Designing a nanobody against a TIGR02301 family protein

This site, on a TIGR02301 family protein from Alphaproteobacteria, mixes oily helical surfaces with charged side chains and neighboring loops. A binder has to cover the nonpolar parts while giving a partner to any polar group it buries. All structures and binding outcomes here come from a model, and none has been measured.

Target sequence: MRVHTAAMAVGCLLMAAPAAHAQDAKPYDEQLMRLSEILGAVHYLRELCLANDGQRWRDHMRTLIDAETASAQRKARITRSFNQGYRSYSRTYTTCTPSAQTAIERFMIEAVELTDALVEKAP

Starting nanobody: QVQLVESGGGSAQPGGSLRLSCAVSGSISGILLLGWFRQAPGKQRELVARIHPIVGVTNYADSVKGRFTISRDNGWNTVYLQSNSLKPEDSAVYYCNVLASNRETGQLYNYWGQGTQVTVSS

Here is the predicted structure of the unmutated complex.
């Protein structure tokens, strides 16, 4: 039967593609993305509470993105995490309440802890 | 390629002052953390002072609060530790630490200096 020849050639060619995803994964990724999300949330909440921070939190995010010089995919993840944090809190808080101010304080503490954890996870 | 070089250590009398400097050179980007640690003989290395640029917070060990001040220049090329009201228990090797991305690999690394000795007479 002449059908046998085509199936063997296709099978061999499909096994040659290595996965590149492992090169983009870092041991500190969970902390990095959570830190990005916190920066977004704090950016919104401090704007809401009239802290006049200007572009400070976007500049801090820029520093995180600059640390990812090798990966457009990881830069995009950082940006999405920041925007998710911002948008999540803009839907919950429309005025500067005591609970919004408490959230800022708690996020700042968590951000310090996450940065310290990056020290432990980075080589 | 990336180098951290401490200076400014030496001997002091109790109540004296020293200013430590850490020169940062090489291909780095995205500085996430700057700090000073110290290690006395027979003890674990401990945090002295740390700047968290991403959060805008500066932290000090309780043992040095009010006496030590960490700072840096505008270009982040030099980190300082102004160490006032020195005590014998401040005697240690002081290490500069920077958490930053290596520009060539795009990966975060902890960079450490070689250390500078501070000795405060008892």
């Amino acid at each position: 039967m002449r059908v046998h020849t085509a199936a063997m050639a296709v099978g061999c060619l499909l096994m040659a593609a290595p996965a590149a995803h492992a090169q983009d994964a870092k041991p500190y990724d969970e902390q990095l993305m959570r830190l990005s999300e916190i920066l977004g949330a704090v950016h919104y909440l401090r704007e809401l509470c009239l802290a006049n921070d200007g572009q400070r939190w976007r500049d801090h995010m820029r520093t995180l993105i600059d640390a990812e010089t090798a990966s457009a995919q990881r830069k995009a993840r950082i940006t999405r995490s920041f925007n998710q944090g911002y948008r999540s809190y803009s839907r919950t808080y429309t005025t500067c309440t005591p609970s919004a101010q408490t959230a800022i304080e708690r996020f700042m503490i968590e951000a310090v802890e996450l940065t310290d954890a990056l020290v432990e996870k980075a080589p | 390629q990336v180098q951290l070089v401490e200076s400014g250590g030496g001997s002091a009398q109790p109540g004296g002052s020293l200013r430590l400097s850490c020169a940062v050179s090489g291909s780095i980007s995205g500085i996430l953390l700057l700090g000073w640690f110290r290690q006395a003989p027979g003890k674990q290395r401990e945090l002295v002072a740390r700047i968290h640029p991403i959060v805008g917070v500066t932290n000090y060990a309780d043992s040095v609060k009010g006496r030590f001040t960490i700072s840096r220049d505008n270009g982040w090329n030099t980190v300082y530790l102004q160490s006032n009201s020195l005590k014998p228990e401040d005697s240690a090797v002081y290490y500069c630490n920077v958490l930053a991305s290596n520009r060539e690999t795009g990966q975060l690394y902890n960079y450490w200096g070689q250390g500078t000795q501070v000795t405060v007479s008892s």

Residues are numbered sequentially along each chain, not by an antibody scheme. The nanobody binds through its loops CDR1, CDR2 and CDR3. Each design makes substitutions in the parent, the best binder so far, and is compared with it.

1. Assume serine 29 to proline and leucine 32 to serine are introduced in CDR1. Is binding predicted to drop? Yes, it is, and the parent stays. Leu32 lies against target Leu64, whereas the small, polar Ser32 finds no steady partner. Pro29, like the serine, only grazes the target. The binder moves, and CDR3 loses hydrogen bonds to target Ala67 and Tyr28. Lost nonpolar contact may be responsible, but so may proline's rigid backbone.

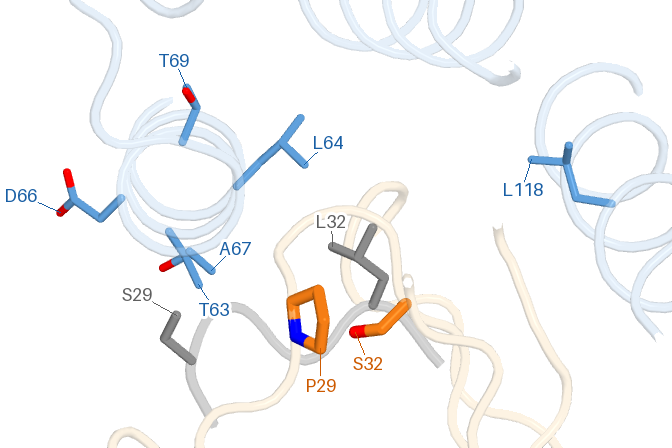
Leucine 32 to serine and serine 29 to proline near target Leu64 and Ala67, with old side chains gray, new ones orange and target residues blue. Dashes in these pictures mark polar contacts in a single prediction; a bond that most other predictions lack is treated as absent in the text.

2. What is the expected effect of glycine 30 to tyrosine and leucine 33 to lysine, both in CDR1? They are expected to diminish binding, so neither is kept. Tyr30 adds contact with target Thr63 and Leu64. Lys33 gives up leucine's contact with target Thr115 but forms a salt bridge with Asp116. These gains do not explain the decline, though binder Ile54 and Val55 lose some packing.

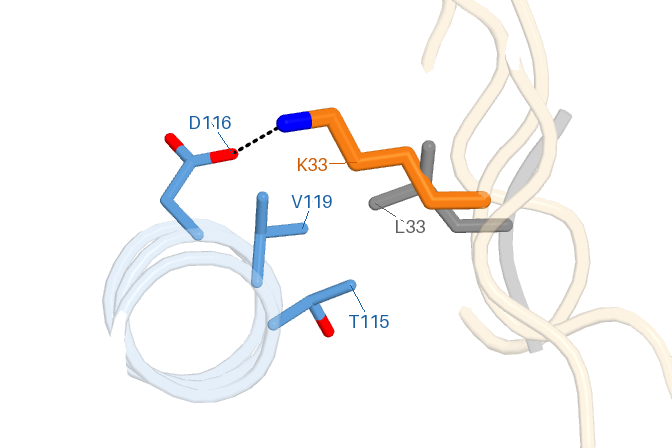
Leucine 33 to lysine beside target Thr115, Asp116 and Val119.

3. With valine 55 to alanine in CDR2 and serine 101 to threonine in CDR3, is the design predicted to retain less affinity? No, about the same, and the parent stays. Alanine largely withdraws from target Met108, Ala111 and Val112, which valine covers. Thr101 still meets target Ala67 but lacks serine's hydrogen bond to its backbone. Neither interaction appears essential.

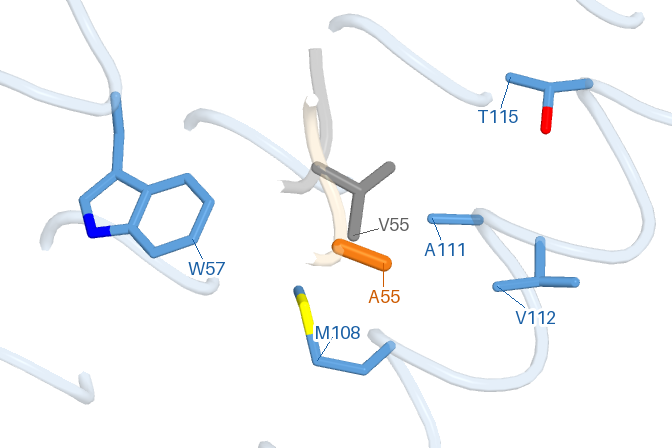
Valine 55 to alanine near target Met108, Ala111 and Val112.

4. Do leucine 33 to aspartate in CDR1 and valine 57 to threonine in CDR2 reduce the binder's predicted hold? No, it is essentially unaffected, and neither is adopted. Asp33 keeps leucine's contacts with target Thr115 and Val119, despite bringing a like charge near Asp116. The more polar Thr57 only brushes target Val112, which valine rests against. The contacts do not explain why the repulsion is tolerated.

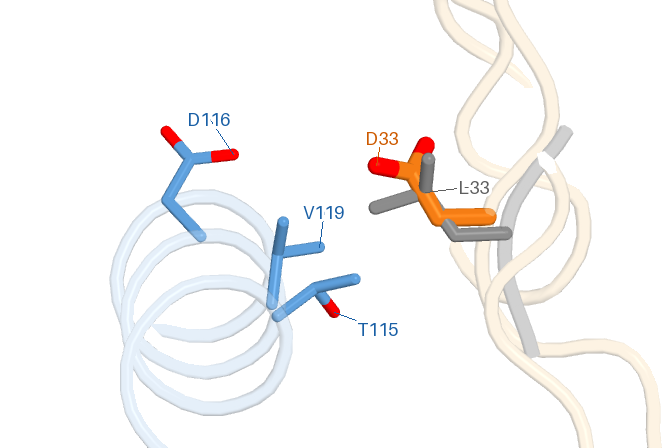
Leucine 33 to aspartate beside target Thr115, Asp116 and Val119.

5. Will arginine 50 to lysine in CDR2 and leucine 108 to asparagine in CDR3 let the binder engage more strongly? No, less strongly by prediction, so the parent stands. Lys50 preserves the salt bridge with target Asp116. Asn108, however, loses both leucine's packing and its backbone hydrogen bond with target Tyr28. That aromatic ring plausibly prefers a nonpolar neighbor, although lysine may share the cost.

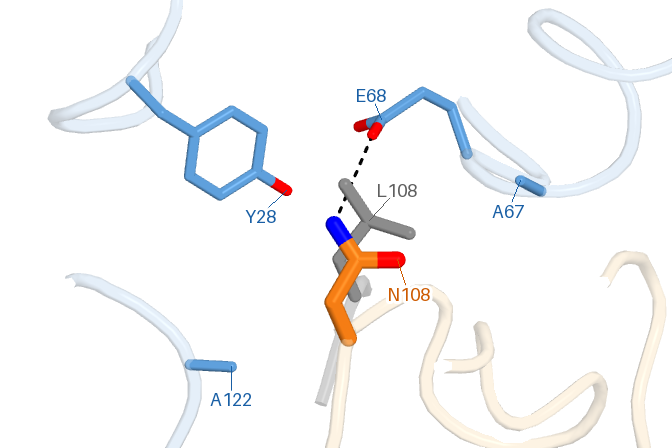
Leucine 108 to asparagine near target Tyr28, Ala67 and Glu68.

6. Assume leucine 33 to methionine in CDR1 and valine 55 to tryptophan in CDR2. Is binding predicted to drop? No, it stays about level, and the parent remains. Met33 keeps target Val119 but releases Thr115. Trp55 extends beyond valine's partners to target Leu35, Ile38, Leu39 and Trp57. Meanwhile binder Ile54 loses Leu35 and Leu39, so the ring may merely take over surface already covered.

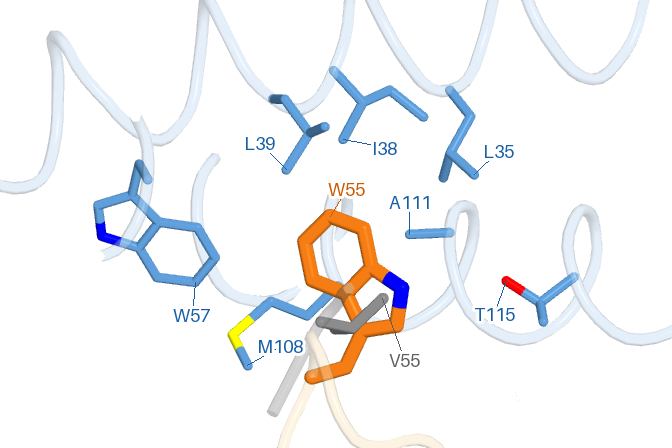
Valine 55 to tryptophan among target Leu35, Ile38, Leu39, Trp57 and Met108.

7. What is expected from histidine 52 to isoleucine and valine 55 to phenylalanine in CDR2? No appreciable effect on binding, and neither is kept. Ile52 adds target Thr115 to histidine's contact with Val112. Phe55 leaves Val112 and reaches target Leu35, Ile38, Leu39, Val42 and Trp57, while binder Ile54 and Val57 each lose contact. With alanine and tryptophan also tolerated, size at position 55 seems to matter little.

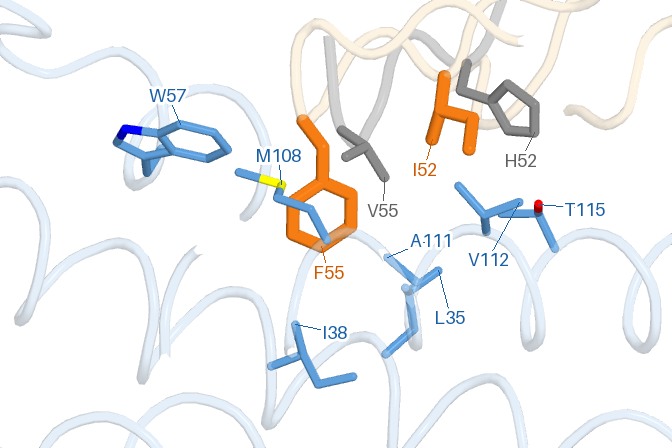
Valine 55 to phenylalanine and histidine 52 to isoleucine near target Leu35, Trp57, Val112 and Thr115.

8. Do isoleucine 31 to methionine in CDR1 and tyrosine 109 to isoleucine in CDR3 leave less predicted affinity? No, about the same, so the parent stays. Either residue at position 31 only skims target Thr63. Tyr109 rests on target Pro123, which Ile109 scarcely reaches. Aromatic rings often pair well with proline, but this pairing seems dispensable.

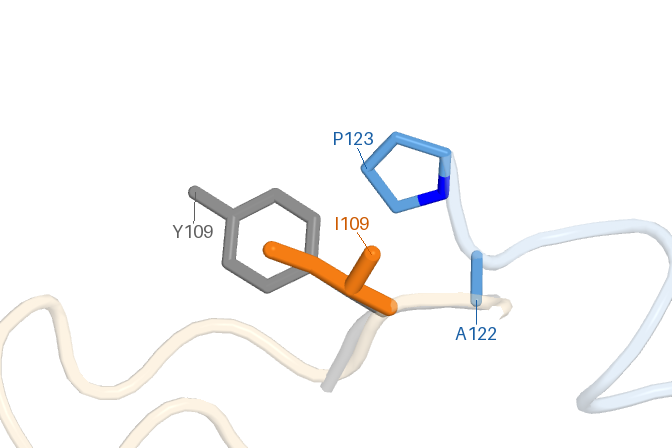
Tyrosine 109 to isoleucine beside target Ala122 and Pro123.

9. Do histidine 52 to tyrosine in CDR2 and leucine 99 to phenylalanine in CDR3 reduce the predicted hold? No, it becomes firmer, and this design is the new parent. Tyr52 keeps target Val112, adds Thr115 and Asp116, and hydrogen-bonds to the aspartate. Phe99 extends leucine's coverage of target Leu118 and Val119 to Ala122. Together the rings apparently outweigh the hydrogen bonds that binder Asn110 loses, though their separate shares are unknown.

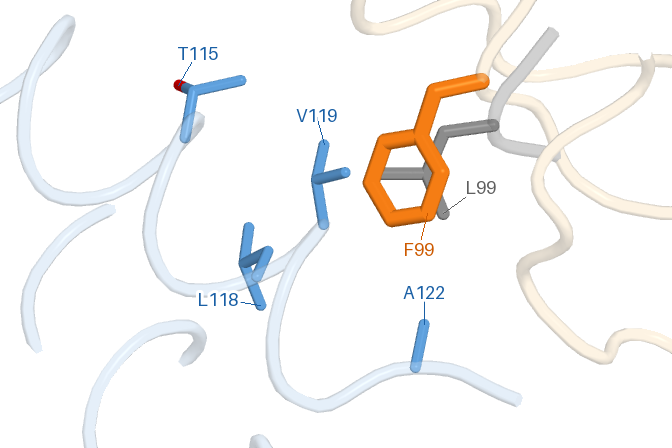
Leucine 99 to phenylalanine beside target Leu118, Val119 and Ala122.

10. Will glycine 56 to aspartate in CDR2 and asparagine 110 to serine in CDR3 let the binder engage more strongly? Yes, more strongly in the model, and both are carried forward. Where glycine has no steady contact, Asp56 forms a salt bridge with target Arg56 and a hydrogen bond with His60. Position 110 only grazes target Val119 before and after. Charge pairing is a plausible explanation, but the aspartate is not tested alone.

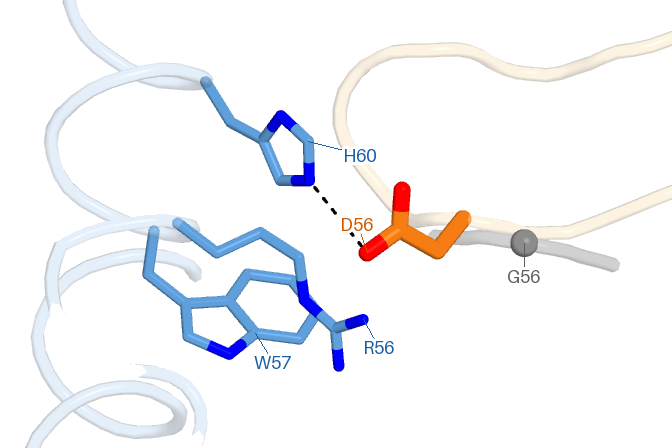
Glycine 56 to aspartate near target Arg56, Trp57 and His60.

11. Assume isoleucine 54 to leucine and valine 57 to isoleucine in CDR2. Is binding predicted to drop? No, it stays roughly level, and the parent is retained. Leu54 meets the same target residues as isoleucine: Leu35, His60, Thr63 and Leu64. Ile57 adds target Met108 to Val112, but binder Pro53 loses its backbone hydrogen bond to target His60. These small changes may cancel.

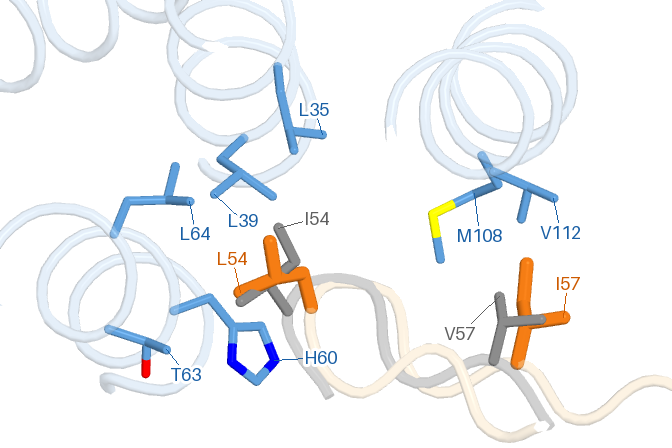
Isoleucine 54 to leucine and valine 57 to isoleucine near target Leu35, His60, Leu64, Met108 and Val112.

12. What is the expected effect of isoleucine 54 to leucine in CDR2 with tyrosine 109 to serine in CDR3? Binding is expected to change little, and neither is adopted. Leu54 again keeps isoleucine's partners. Ser109 nearly abandons target Pro123, a further sign that the ring contributes little.

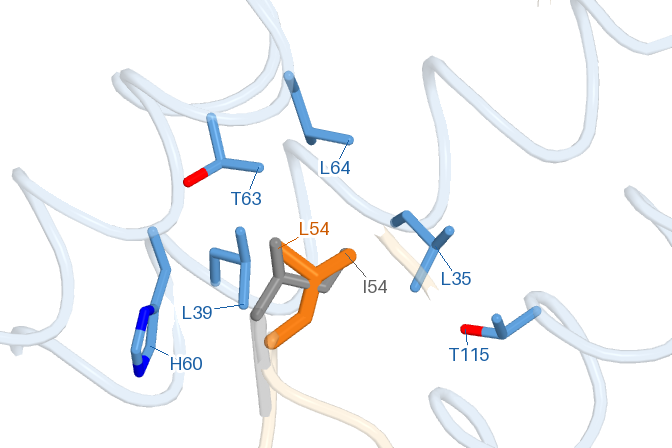
Isoleucine 54 to leucine among target Leu35, His60, Thr63 and Leu64.

13. With valine 57 to isoleucine in CDR2 and glutamine 107 to glutamate in CDR3, is less affinity predicted? No, about the same, and the parent stays. Ile57 again reaches target Met108. Glu107 trades glutamine's contact with target Pro123 for a salt bridge with Lys26. Water may compete for this pair of charges, limiting its value.

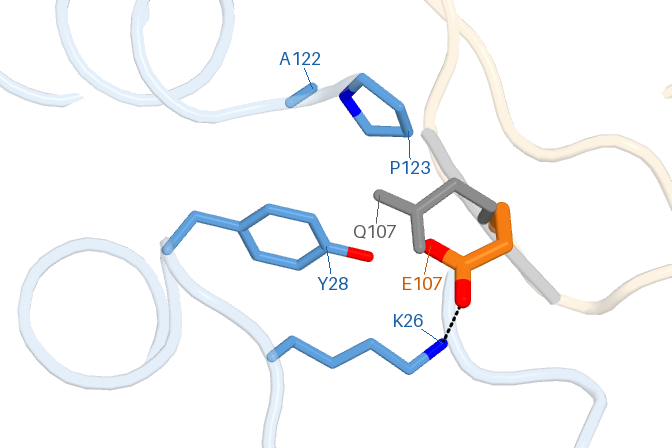
Glutamine 107 to glutamate near target Lys26, Tyr28 and Pro123.

14. Do isoleucine 54 to leucine in CDR2 and glutamine 107 to glycine in CDR3 reduce the predicted hold? No, it is much the same, and neither is kept. Leu54 preserves the existing packing, while Gly107 loses target Pro123 and makes only glancing contacts. Since glutamate and glycine are both tolerated, the side chain at 107 probably matters little.

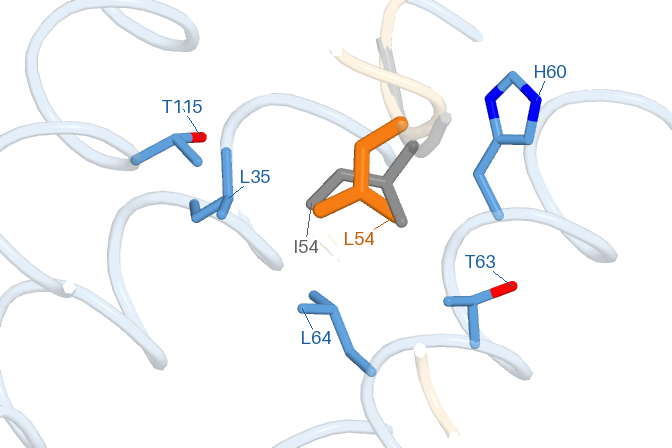
Isoleucine 54 to leucine beside target Leu35, His60, Thr63 and Leu64.

15. Will valine 57 to isoleucine in CDR2 and serine 101 to leucine in CDR3 let the binder engage more strongly? Yes, the prediction is stronger, and this becomes the parent. Leu101 exchanges serine's hydrogen bond and packing at target Ala67 for contact with Leu64 and Asp66. Ile57 now only brushes target Met108 and Val112. Binder Ser29 and Ile54 gain hydrogen bonds to target Thr63 and Arg56, respectively. Covering Leu64 may help, as threonine at 101 does not reach it, but neither substitution is tested alone.

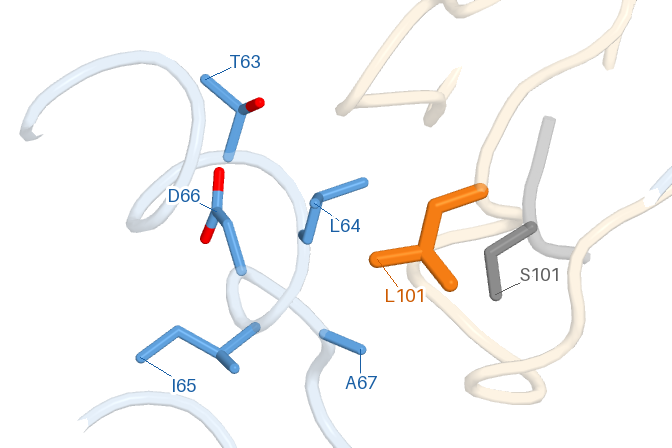
Serine 101 to leucine near target Leu64, Asp66 and Ala67.

16. Assume leucine 32 to aspartate in CDR1 and isoleucine 57 to tryptophan in CDR2. Is binding predicted to drop? Yes, sharply, and the parent stays. Asp32 loses leucine's contact with target Leu64, while Trp57 presses against target Met108, Ile109 and Val112. The binder repositions, breaking the new hydrogen bonds of its Ser29 and Ile54. The echo of design 1 suggests that position 32 needs a nonpolar residue, though tryptophan's bulk could also contribute.

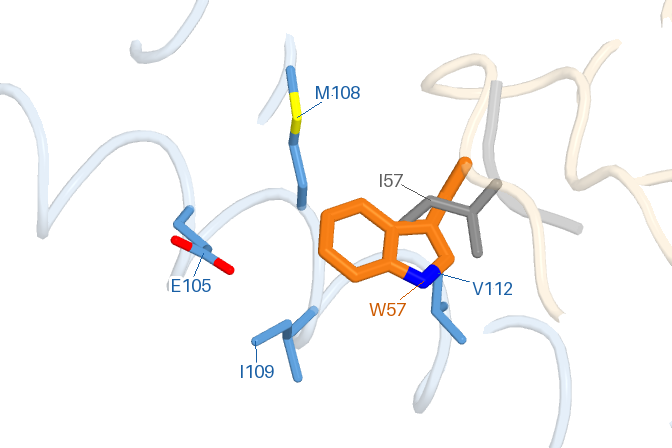
Isoleucine 57 to tryptophan beside target Met108, Ile109 and Val112.

Design 15 is the best overall, with a confidently modelled interface and far better predicted binding than the start. It carries Tyr52, Asp56, Ile57, Phe99, Leu101 and Ser110.

Final nanobody: QVQLVESGGGSAQPGGSLRLSCAVSGSISGILLLGWFRQAPGKQRELVARIYPIVDITNYADSVKGRFTISRDNGWNTVYLQSNSLKPEDSAVYYCNVFALNRETGQLYSYWGQGTQVTVSS

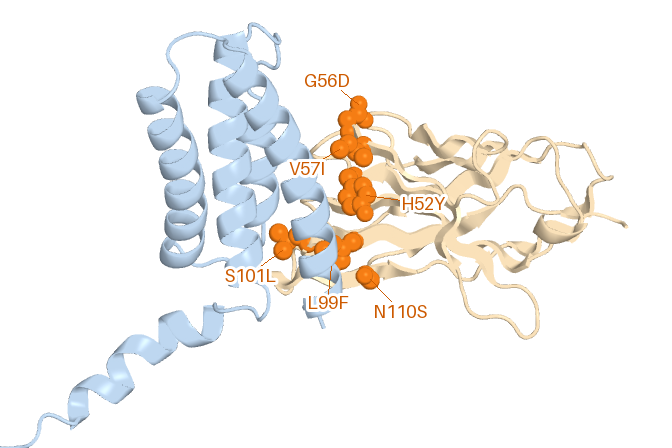
The final complex, with the target pale blue, the binder pale orange and side chains that differ from the start as orange spheres.

The predictions favor nonpolar coverage of the target's helices: leucines at binder positions 32 and 101 against target Leu64, isoleucine or leucine at 54 beside target His60, and phenylalanine at 99 over target Leu118, Val119 and Ala122. Target Asp116 is served by binder Arg50 and Tyr52. Along the target's loops, binder Leu108 rests on Tyr28, and binder Arg103 forms a salt bridge with Asp66. Binder Asp56 arrives with a predicted gain, but its salt bridge is not among the final contacts, so its role is uncertain.

Because substitutions come in pairs, these preferences are inferences. Binder positions 55, 107 and 109 appear permissive, and extra contacts there bring no evident gain. The predictions argue most against polar replacements for binder Leu32 and Leu108, and they also disfavor combining tyrosine at 30 with lysine at 33.